# Reading a nanobody's interface with a bacterial acylphosphatase

The starting design is a 120-residue nanobody (VHH) directed at a bacterial acylphosphatase. Every structure and outcome here is computed, and nothing has been measured.

Target sequence: MKKHFKIKITGRVQGVWYRGSMQKKARQLGLSGFVRNETDGSVYAEAEGEEGKIKELVEWCRHGPELAKVEKVEVQEGAICEYMSFDILR

Starting nanobody: QVQLQESGGGLVQPGGSLRLSCAASGLSITDAVASWYRQAPGKERELVATTSTSGRITQYADSVKGRFTISRDNAKNTVSLQMNSLKPEDTAVYYCNLEVFYGGGEYSYWGQGTQVTVSS

In silico complex, binder last:
Amino acid sequence: MKKHFKIKITGRVQGVWYRGSMQKKARQLGLSGFVRNETDGSVYAEAEGEEGKIKELVEWCRHGPELAKVEKVEVQEGAICEYMSFDILR
Amino acid sequence: QVQLQESGGGLVQPGGSLRLSCAASGLSITDAVASWYRQAPGKERELVATTSTSGRITQYADSVKGRFTISRDNAKNTVSLQMNSLKPEDTAVYYCNLEVFYGGGEYSYWGQGTQVTVSS
Repeated sequence: MKKHFKIKITGRVQGVWYRGSMQKKARQLGLSGFVRNETDGSVYAEAEGEEGKIKELVEWCRHGPELAKVEKVEVQEGAICEYMSFDILR
Repeated sequence: QVQLQESGGGLVQPGGSLRLSCAASGLSITDAVASWYRQAPGKERELVATTSTSGRITQYADSVKGRFTISRDNAKNTVSLQMNSLKPEDTAVYYCNLEVFYGGGEYSYWGQGTQVTVSS
């Protein structure tokens, strides 16, 4: 069953290739959605797809790419938006 | 060498339209985040419009929503901003920005800007 999750990642997560790495991981898991930087220094994402695969993505988010220092990952279920790919936004 | 060249700016009366274009060379826009920013005298540079790496998701500043449309043409390697119903408040230098993601890096490129002046 397709699910939608909103994900907020807090820490030293901007300028460390987080968005690019997350896109690569999400695509490997067959998920759609997007990732963007937030003005408060966090990274925000939405992921849609099979719930088990979203959980794998969220677990990856807790570590991130090598240079990231993730402090917190907040997850909230949301309504399906029917994203067609996993994109990067500003 | 990456270069972004904006064009299409100029002087226009209130209510008029302009179409800005940003031609990229030295890199493909196909997997880039493309954005338009503007800076009016005495103000900070602000995001006007952005389109996602696929082009399927767009976002606009509230002040331009419904009047401006960002688009991309991957085949021509260009990003455009259609600006309708222009107001004096839209007077600014408009900048094209591309962000690209390769090899474990994030790279940001800016054009030199094109002036838009909305005045009677």

Numbering runs sequentially along each chain, without an antibody scheme. The nanobody's CDR2 lies along a target strand, where T53 pairs backbone to backbone with target I88, and S52 and S54 hydrogen-bond to target D87. In CDR3, F101 rests on target R19, G20 and I88, while E99 and E106 form salt bridges with target R19.

Each round swaps nanobody residues in the current lead, the best design so far, and is judged against it.

## CDR2 on the strand, CDR3 near the helix

How does T53K+G105I fare, with a swap in each of these loops?

Result: Predicted binding is much weaker. The model cannot place this variant reliably. Lysine puts a long, charged chain where the backbone pairs with target I88, and isoleucine may restrict the glycine backbone that bonded to target W17. Either could be responsible.

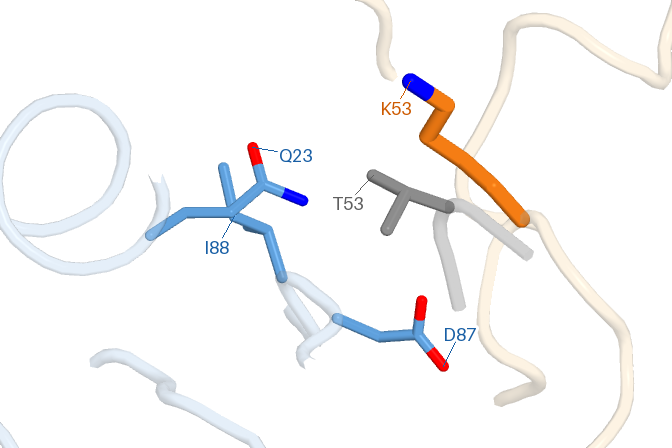
T53K beside target Q23, D87 and I88, with the old side chain gray, the new one orange and target residues blue. Only one of the repeated predictions is pictured each time, with dashes for its possible hydrogen bonds; the text goes by what most predictions agree on, which may be fewer bonds.

What does S35G+T53L do?

Result: Predicted binding is about the same, so the current lead stays. L53 keeps the backbone pairing and packing with target I88, suggesting that threonine's hydroxyl is dispensable. Backbone bonds to target D87 appear, but some packing is lost, including I57 on target F34. Position 35, in CDR1, has no steady contact in either form.

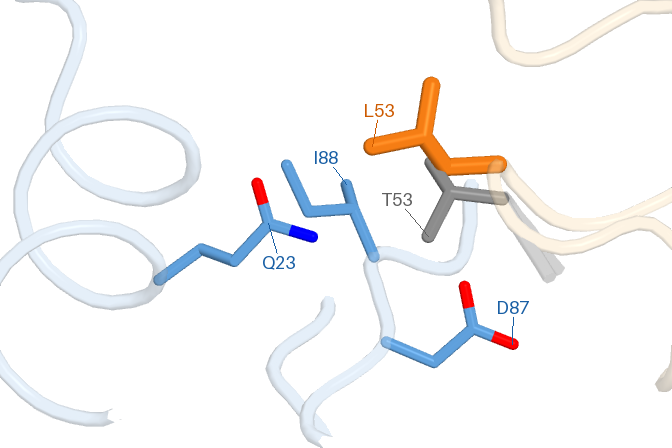
T53L with target Q23, D87 and I88.

What happens with S54K+F101N?

Result: The modelled interaction gets far weaker, and no dependable pose emerges. Lysine might seem a natural partner for target D87, but it replaces a short serine already bonded there. Asparagine also gives up the ring that covered target R19, G20 and I88.

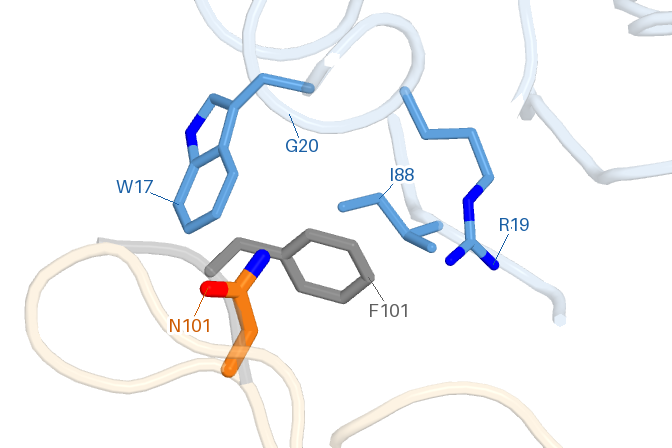
F101N with target W17, R19, G20 and I88.

How does T53V+E106Y compare?

Result: It is greatly inferior by the score, with its placement uncertain. Valine is close to threonine in shape, so suspicion falls on E106, whose salt bridge to target R19 a tyrosine cannot make. Neither swap is tested alone, however.

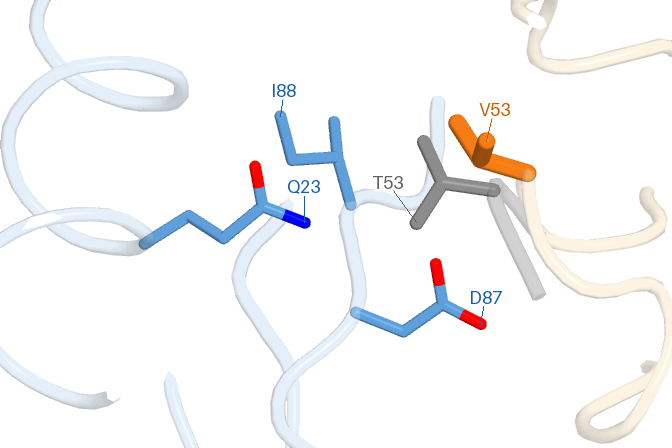
T53V with target Q23, D87 and I88.

What if three CDR2 residues change together, in S52R+R56T+I57V?

Result: Predicted binding is far weaker. The model settles on no clear arrangement. Arginine may be too large for serine's place against target D87 and L89. The other swaps shorten side chains that lay on target M84 and on target F34, Y83 and L89.

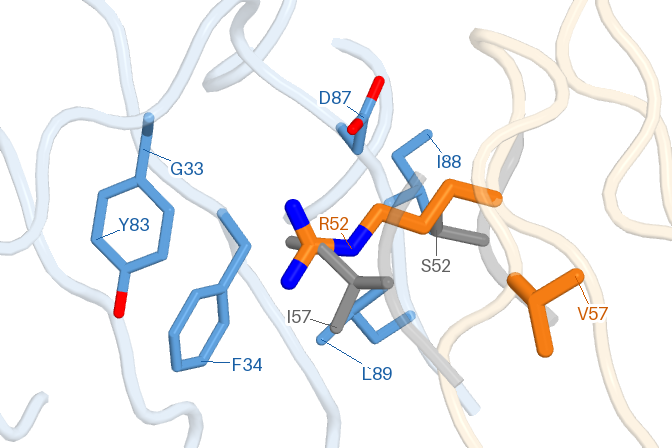
S52R and I57V with target F34, Y83, D87 and L89.

What about S52E+R56Y, with an acid at position 52?

Result: The modelled interaction gets much weaker, without a trustworthy pose. Glutamate would put negative charge beside target D87, where serine offered a hydrogen bond. The effect of tyrosine near target M84 cannot be separated out.

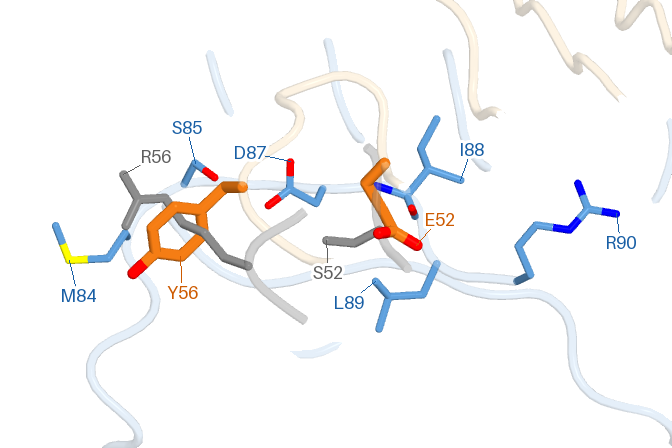
S52E and R56Y with target M84, D87 and L89.

## CDR3 and the patches around target R19 and F34

Where does E99W+Y102V lead?

Result: By the score it is far inferior, and its docking is unresolved. Y102 only grazed target W17, whereas E99 paired with target R19. A bulky, uncharged ring at 99 is a plausible cause, though valine could also alter the loop.

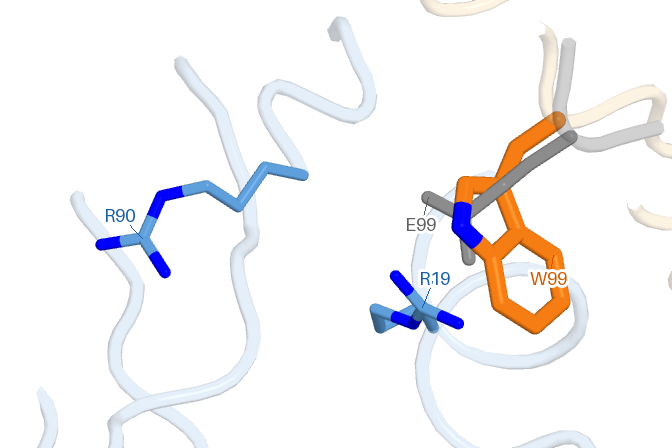
E99W with target R19 and R90.

How do two arginines behave, in I57R+F101R?

Result: Predicted binding is much weaker, and the complex has no convincing geometry. I57 sat on hydrophobic target F34, Y83 and L89, a likely poor home for a charge. Arginine at 101 would face the like charge of target R19.

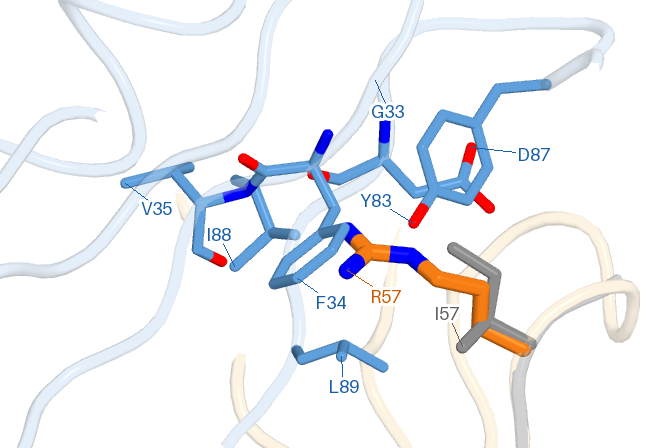
I57R laid onto the earlier design's pose, with target F34, Y83 and L89.

What comes of F101Y+G103A+G104Y, all in CDR3?

Result: Predicted binding is stronger, and this becomes the current lead. Y101 keeps a ring on target R19 and I88. A103 packs on target S21 and bonds to it through the backbone, where glycine had no steady contact, and Y104 lies against target W17. Replacing glycines may also steady the loop. The gain comes despite losing E99's bridge to target R19 and V33's packing on target L89.

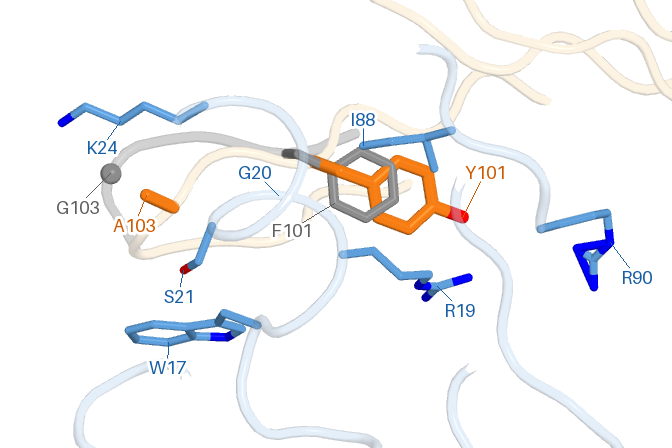
F101Y and G103A with target W17, R19, S21 and I88.

## CDR2 and its surroundings

What is the effect of R56S+Q59E?

Result: The modelled interaction gets stronger, and both swaps are carried forward. S56 trades arginine's packing on target M84 for a hydrogen bond to target D87. E59 forms a salt bridge with target R36, where glutamine made no lasting contact. Both suit their partners chemically, so the credit stays with the pair.

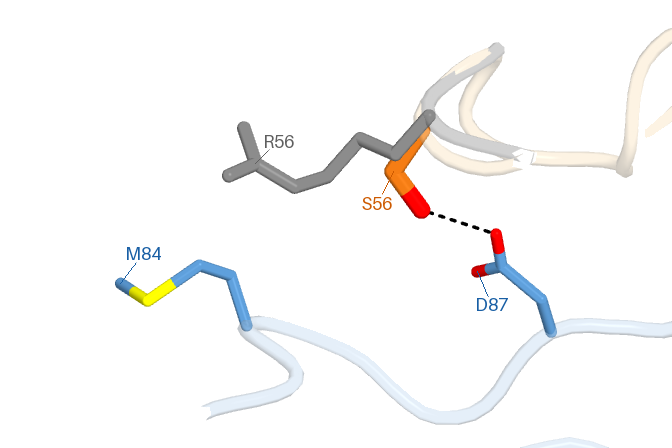
R56S with target M84 and D87.

How does T53S+I57R turn out?

Result: It is far inferior by the score and yields no reliable pose. Serine removes a methyl group from a residue packed on target I88. Arginine again brings charge to target F34 and L89, and its presence in two poor variants suggests that this patch prefers a hydrophobic partner.

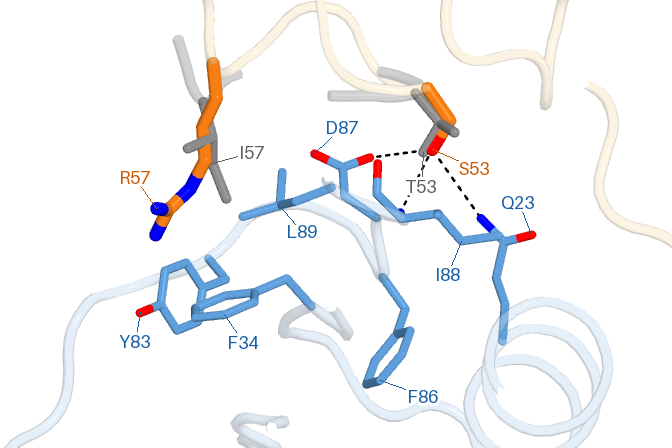
I57R and T53S with target Q23, F34, I88 and L89.

What follows from D31V+S52D?

Result: Predicted binding is far weaker, with the nanobody's position left in doubt. In the current lead, D31 of CDR1 forms a salt bridge with target R27, which valine cannot keep. Aspartate at 52 is short but would still set an acid against target D87.

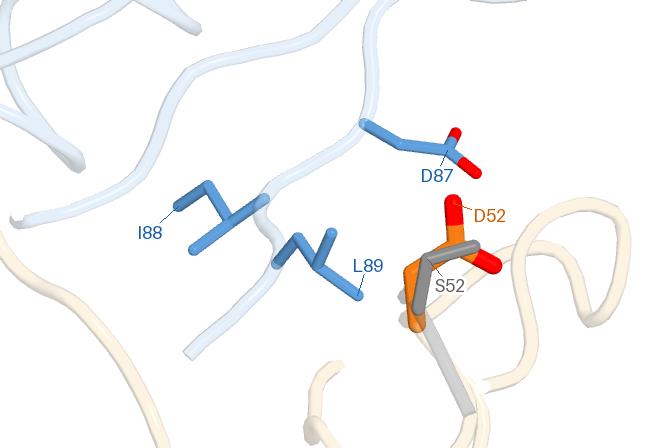
S52D laid onto the earlier design's pose, with target D87, I88 and L89.

What does T53D+Y101Q bring?

Result: The modelled interaction gets weaker. D53 keeps the pairing with target I88 and bonds to target Q23, but sits close to the like charge of target D87. Q101 still touches target I88 while losing the packing on target R19. E99 regains its bridge to that arginine, yet D31 loses target R27 and A103 stops packing on target S21.

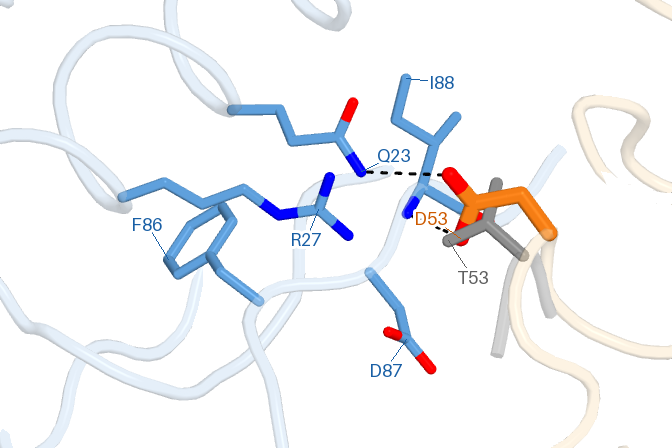
T53D with target Q23, D87 and I88.

And T53R+E99I+G105H?

Result: Predicted binding is much weaker, and no pose is well supported. E99 and G105 only brush target R90 and W17 at this stage. Arginine might disturb the pairing with target I88, as lysine might have, but three simultaneous swaps leave the cause open.

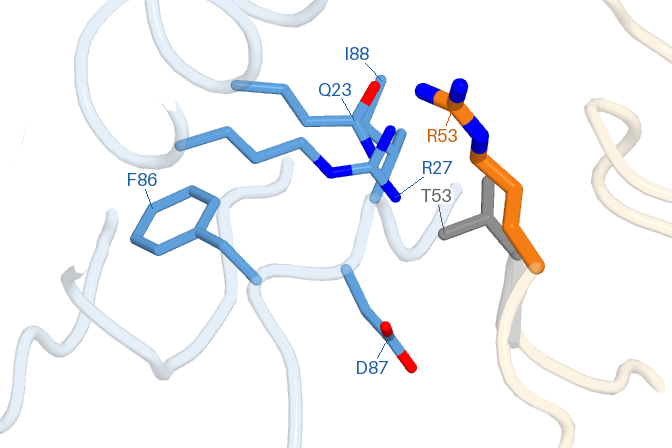
T53R laid onto the earlier design's pose, with target Q23, D87 and I88.

## CDR1 and the CDR3 loop

What does A32S+A34L do, within CDR1?

Result: It is superior by the score and takes over as the current lead. Neither position touches the target steadily, before or after, though E59 now packs on target L89. Contacts explain little here; the swaps may help support the binding loops from within.

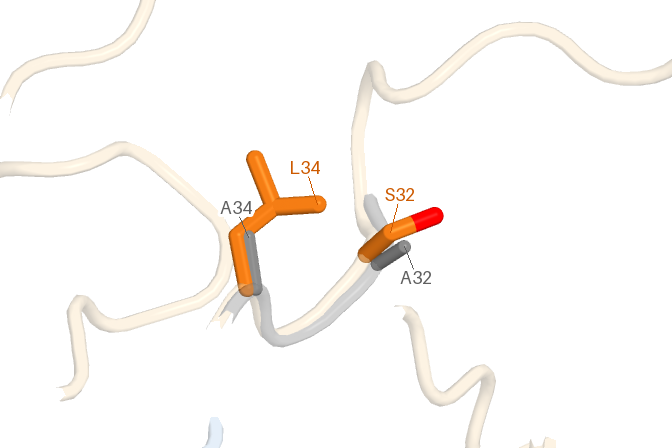
A32S and A34L, with no target residue close enough to be drawn.

How does T53S+A103T+E106W perform?

Result: The modelled interaction gets far weaker, leaving no credible placement. Tryptophan removes E106's salt bridge with target R19, as tyrosine did. Threonine may crowd target S21 where alanine fitted, and serine offers target I88 less surface.

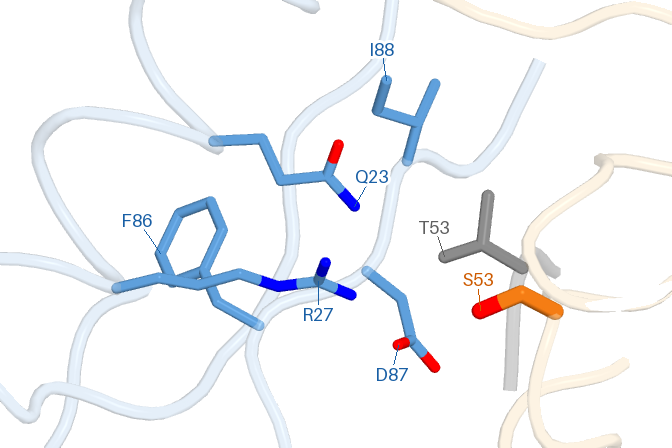
T53S with target Q23, D87 and I88.

What if Y101F+A103G restores two starting residues?

Result: Predicted binding is weaker. F101 packs on target R19 and I88 as tyrosine did, but G103 loses target S21 and only skims target W17. A new bond from T53 to target Q23 does not compensate. The contacts point toward alanine's methyl group, although tyrosine's hydroxyl is removed too.

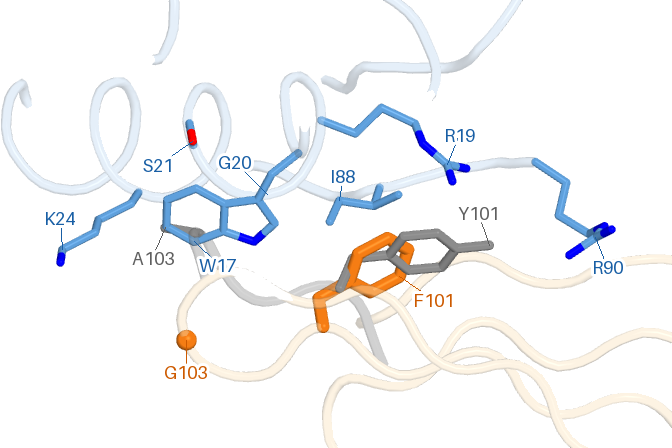
Y101F and A103G with target W17, R19, S21 and I88.

What happens when S52G+A103I shrinks one side chain and enlarges another?

Result: By the score it is greatly inferior. G52 loses the hydrogen bond to target D87 and most of its packing, while I103 makes only glancing contact around target S21. Despite small gains for T53 and I57, S56 loses its bond to target D87, and framework Y37 its bond to target R90. Both swapped sites appear sensitive to size.

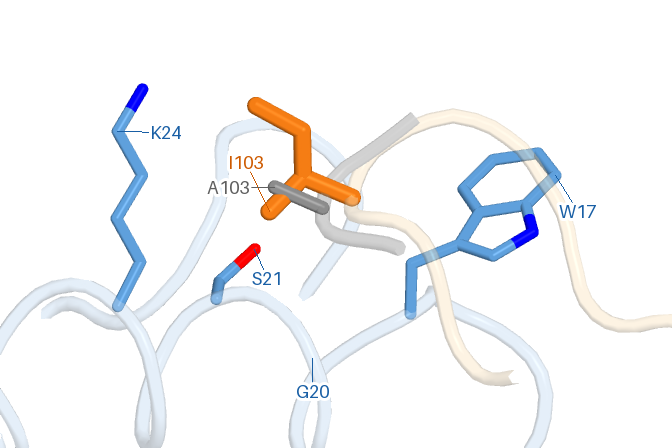
A103I with target W17, G20, S21 and K24.

How does Y104V+G105R fare in CDR3?

Result: The modelled interaction gets weaker. Both positions only graze target W17, in the current lead and the variant alike. A103 loses its packing on target S21, so the effect may run through the shape of the loop.

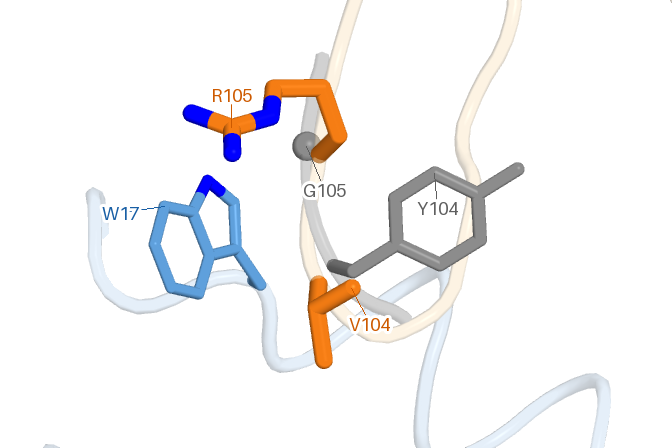
Y104V and G105R with target W17.

## What this target wants

The best design carries A32S+A34L+R56S+Q59E+F101Y+G103A+G104Y. Its predicted binding is far stronger than the start's, and the modelled interface is moderately confident.

Final nanobody: QVQLQESGGGLVQPGGSLRLSCAASGLSITDSVLSWYRQAPGKERELVATTSTSGSITEYADSVKGRFTISRDNAKNTVSLQMNSLKPEDTAVYYCNLEVYYAYGEYSYWGQGTQVTVSS

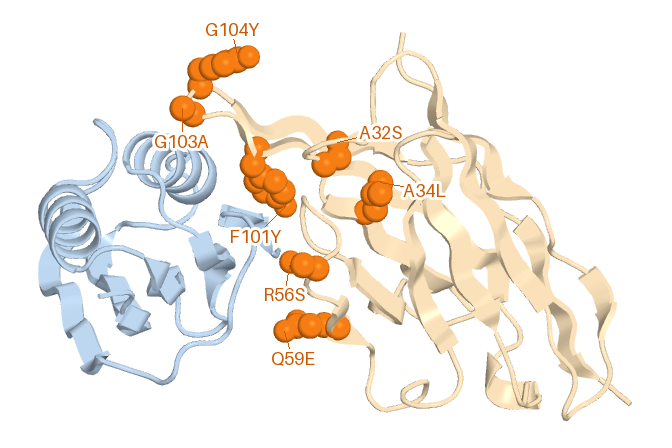
The whole final complex, with the target pale blue, the nanobody pale orange and side chains that differ from the start as orange spheres.

Since swaps came in groups, preferences at single positions are inferences. Along the target's strand, the predictions favor small hydroxyl side chains at nanobody positions 52, 54 and 56, gathered around target D87. T53 pairs its backbone with target I88, and leucine there appears tolerated. Hydrophobic I57 covers target F34 and L89.

The target's arginines are met by acids: nanobody D31 with target R27, E59 with R36, E99 with R90 and E106 with R19. In CDR3, the predictions favor an aromatic ring at 101 against target R19 and I88, and alanine at 103 against target S21. Nanobody S32, L34 and Y104 arrived in favored groups and may act indirectly.

The predictions argue against charged residues at nanobody positions 52, 53 and 57, against exchanging the acids for hydrophobic or aromatic residues, and against giving up the ring at 101. They also disfavor glycine at 52, branched side chains at 103 and larger replacements for G105.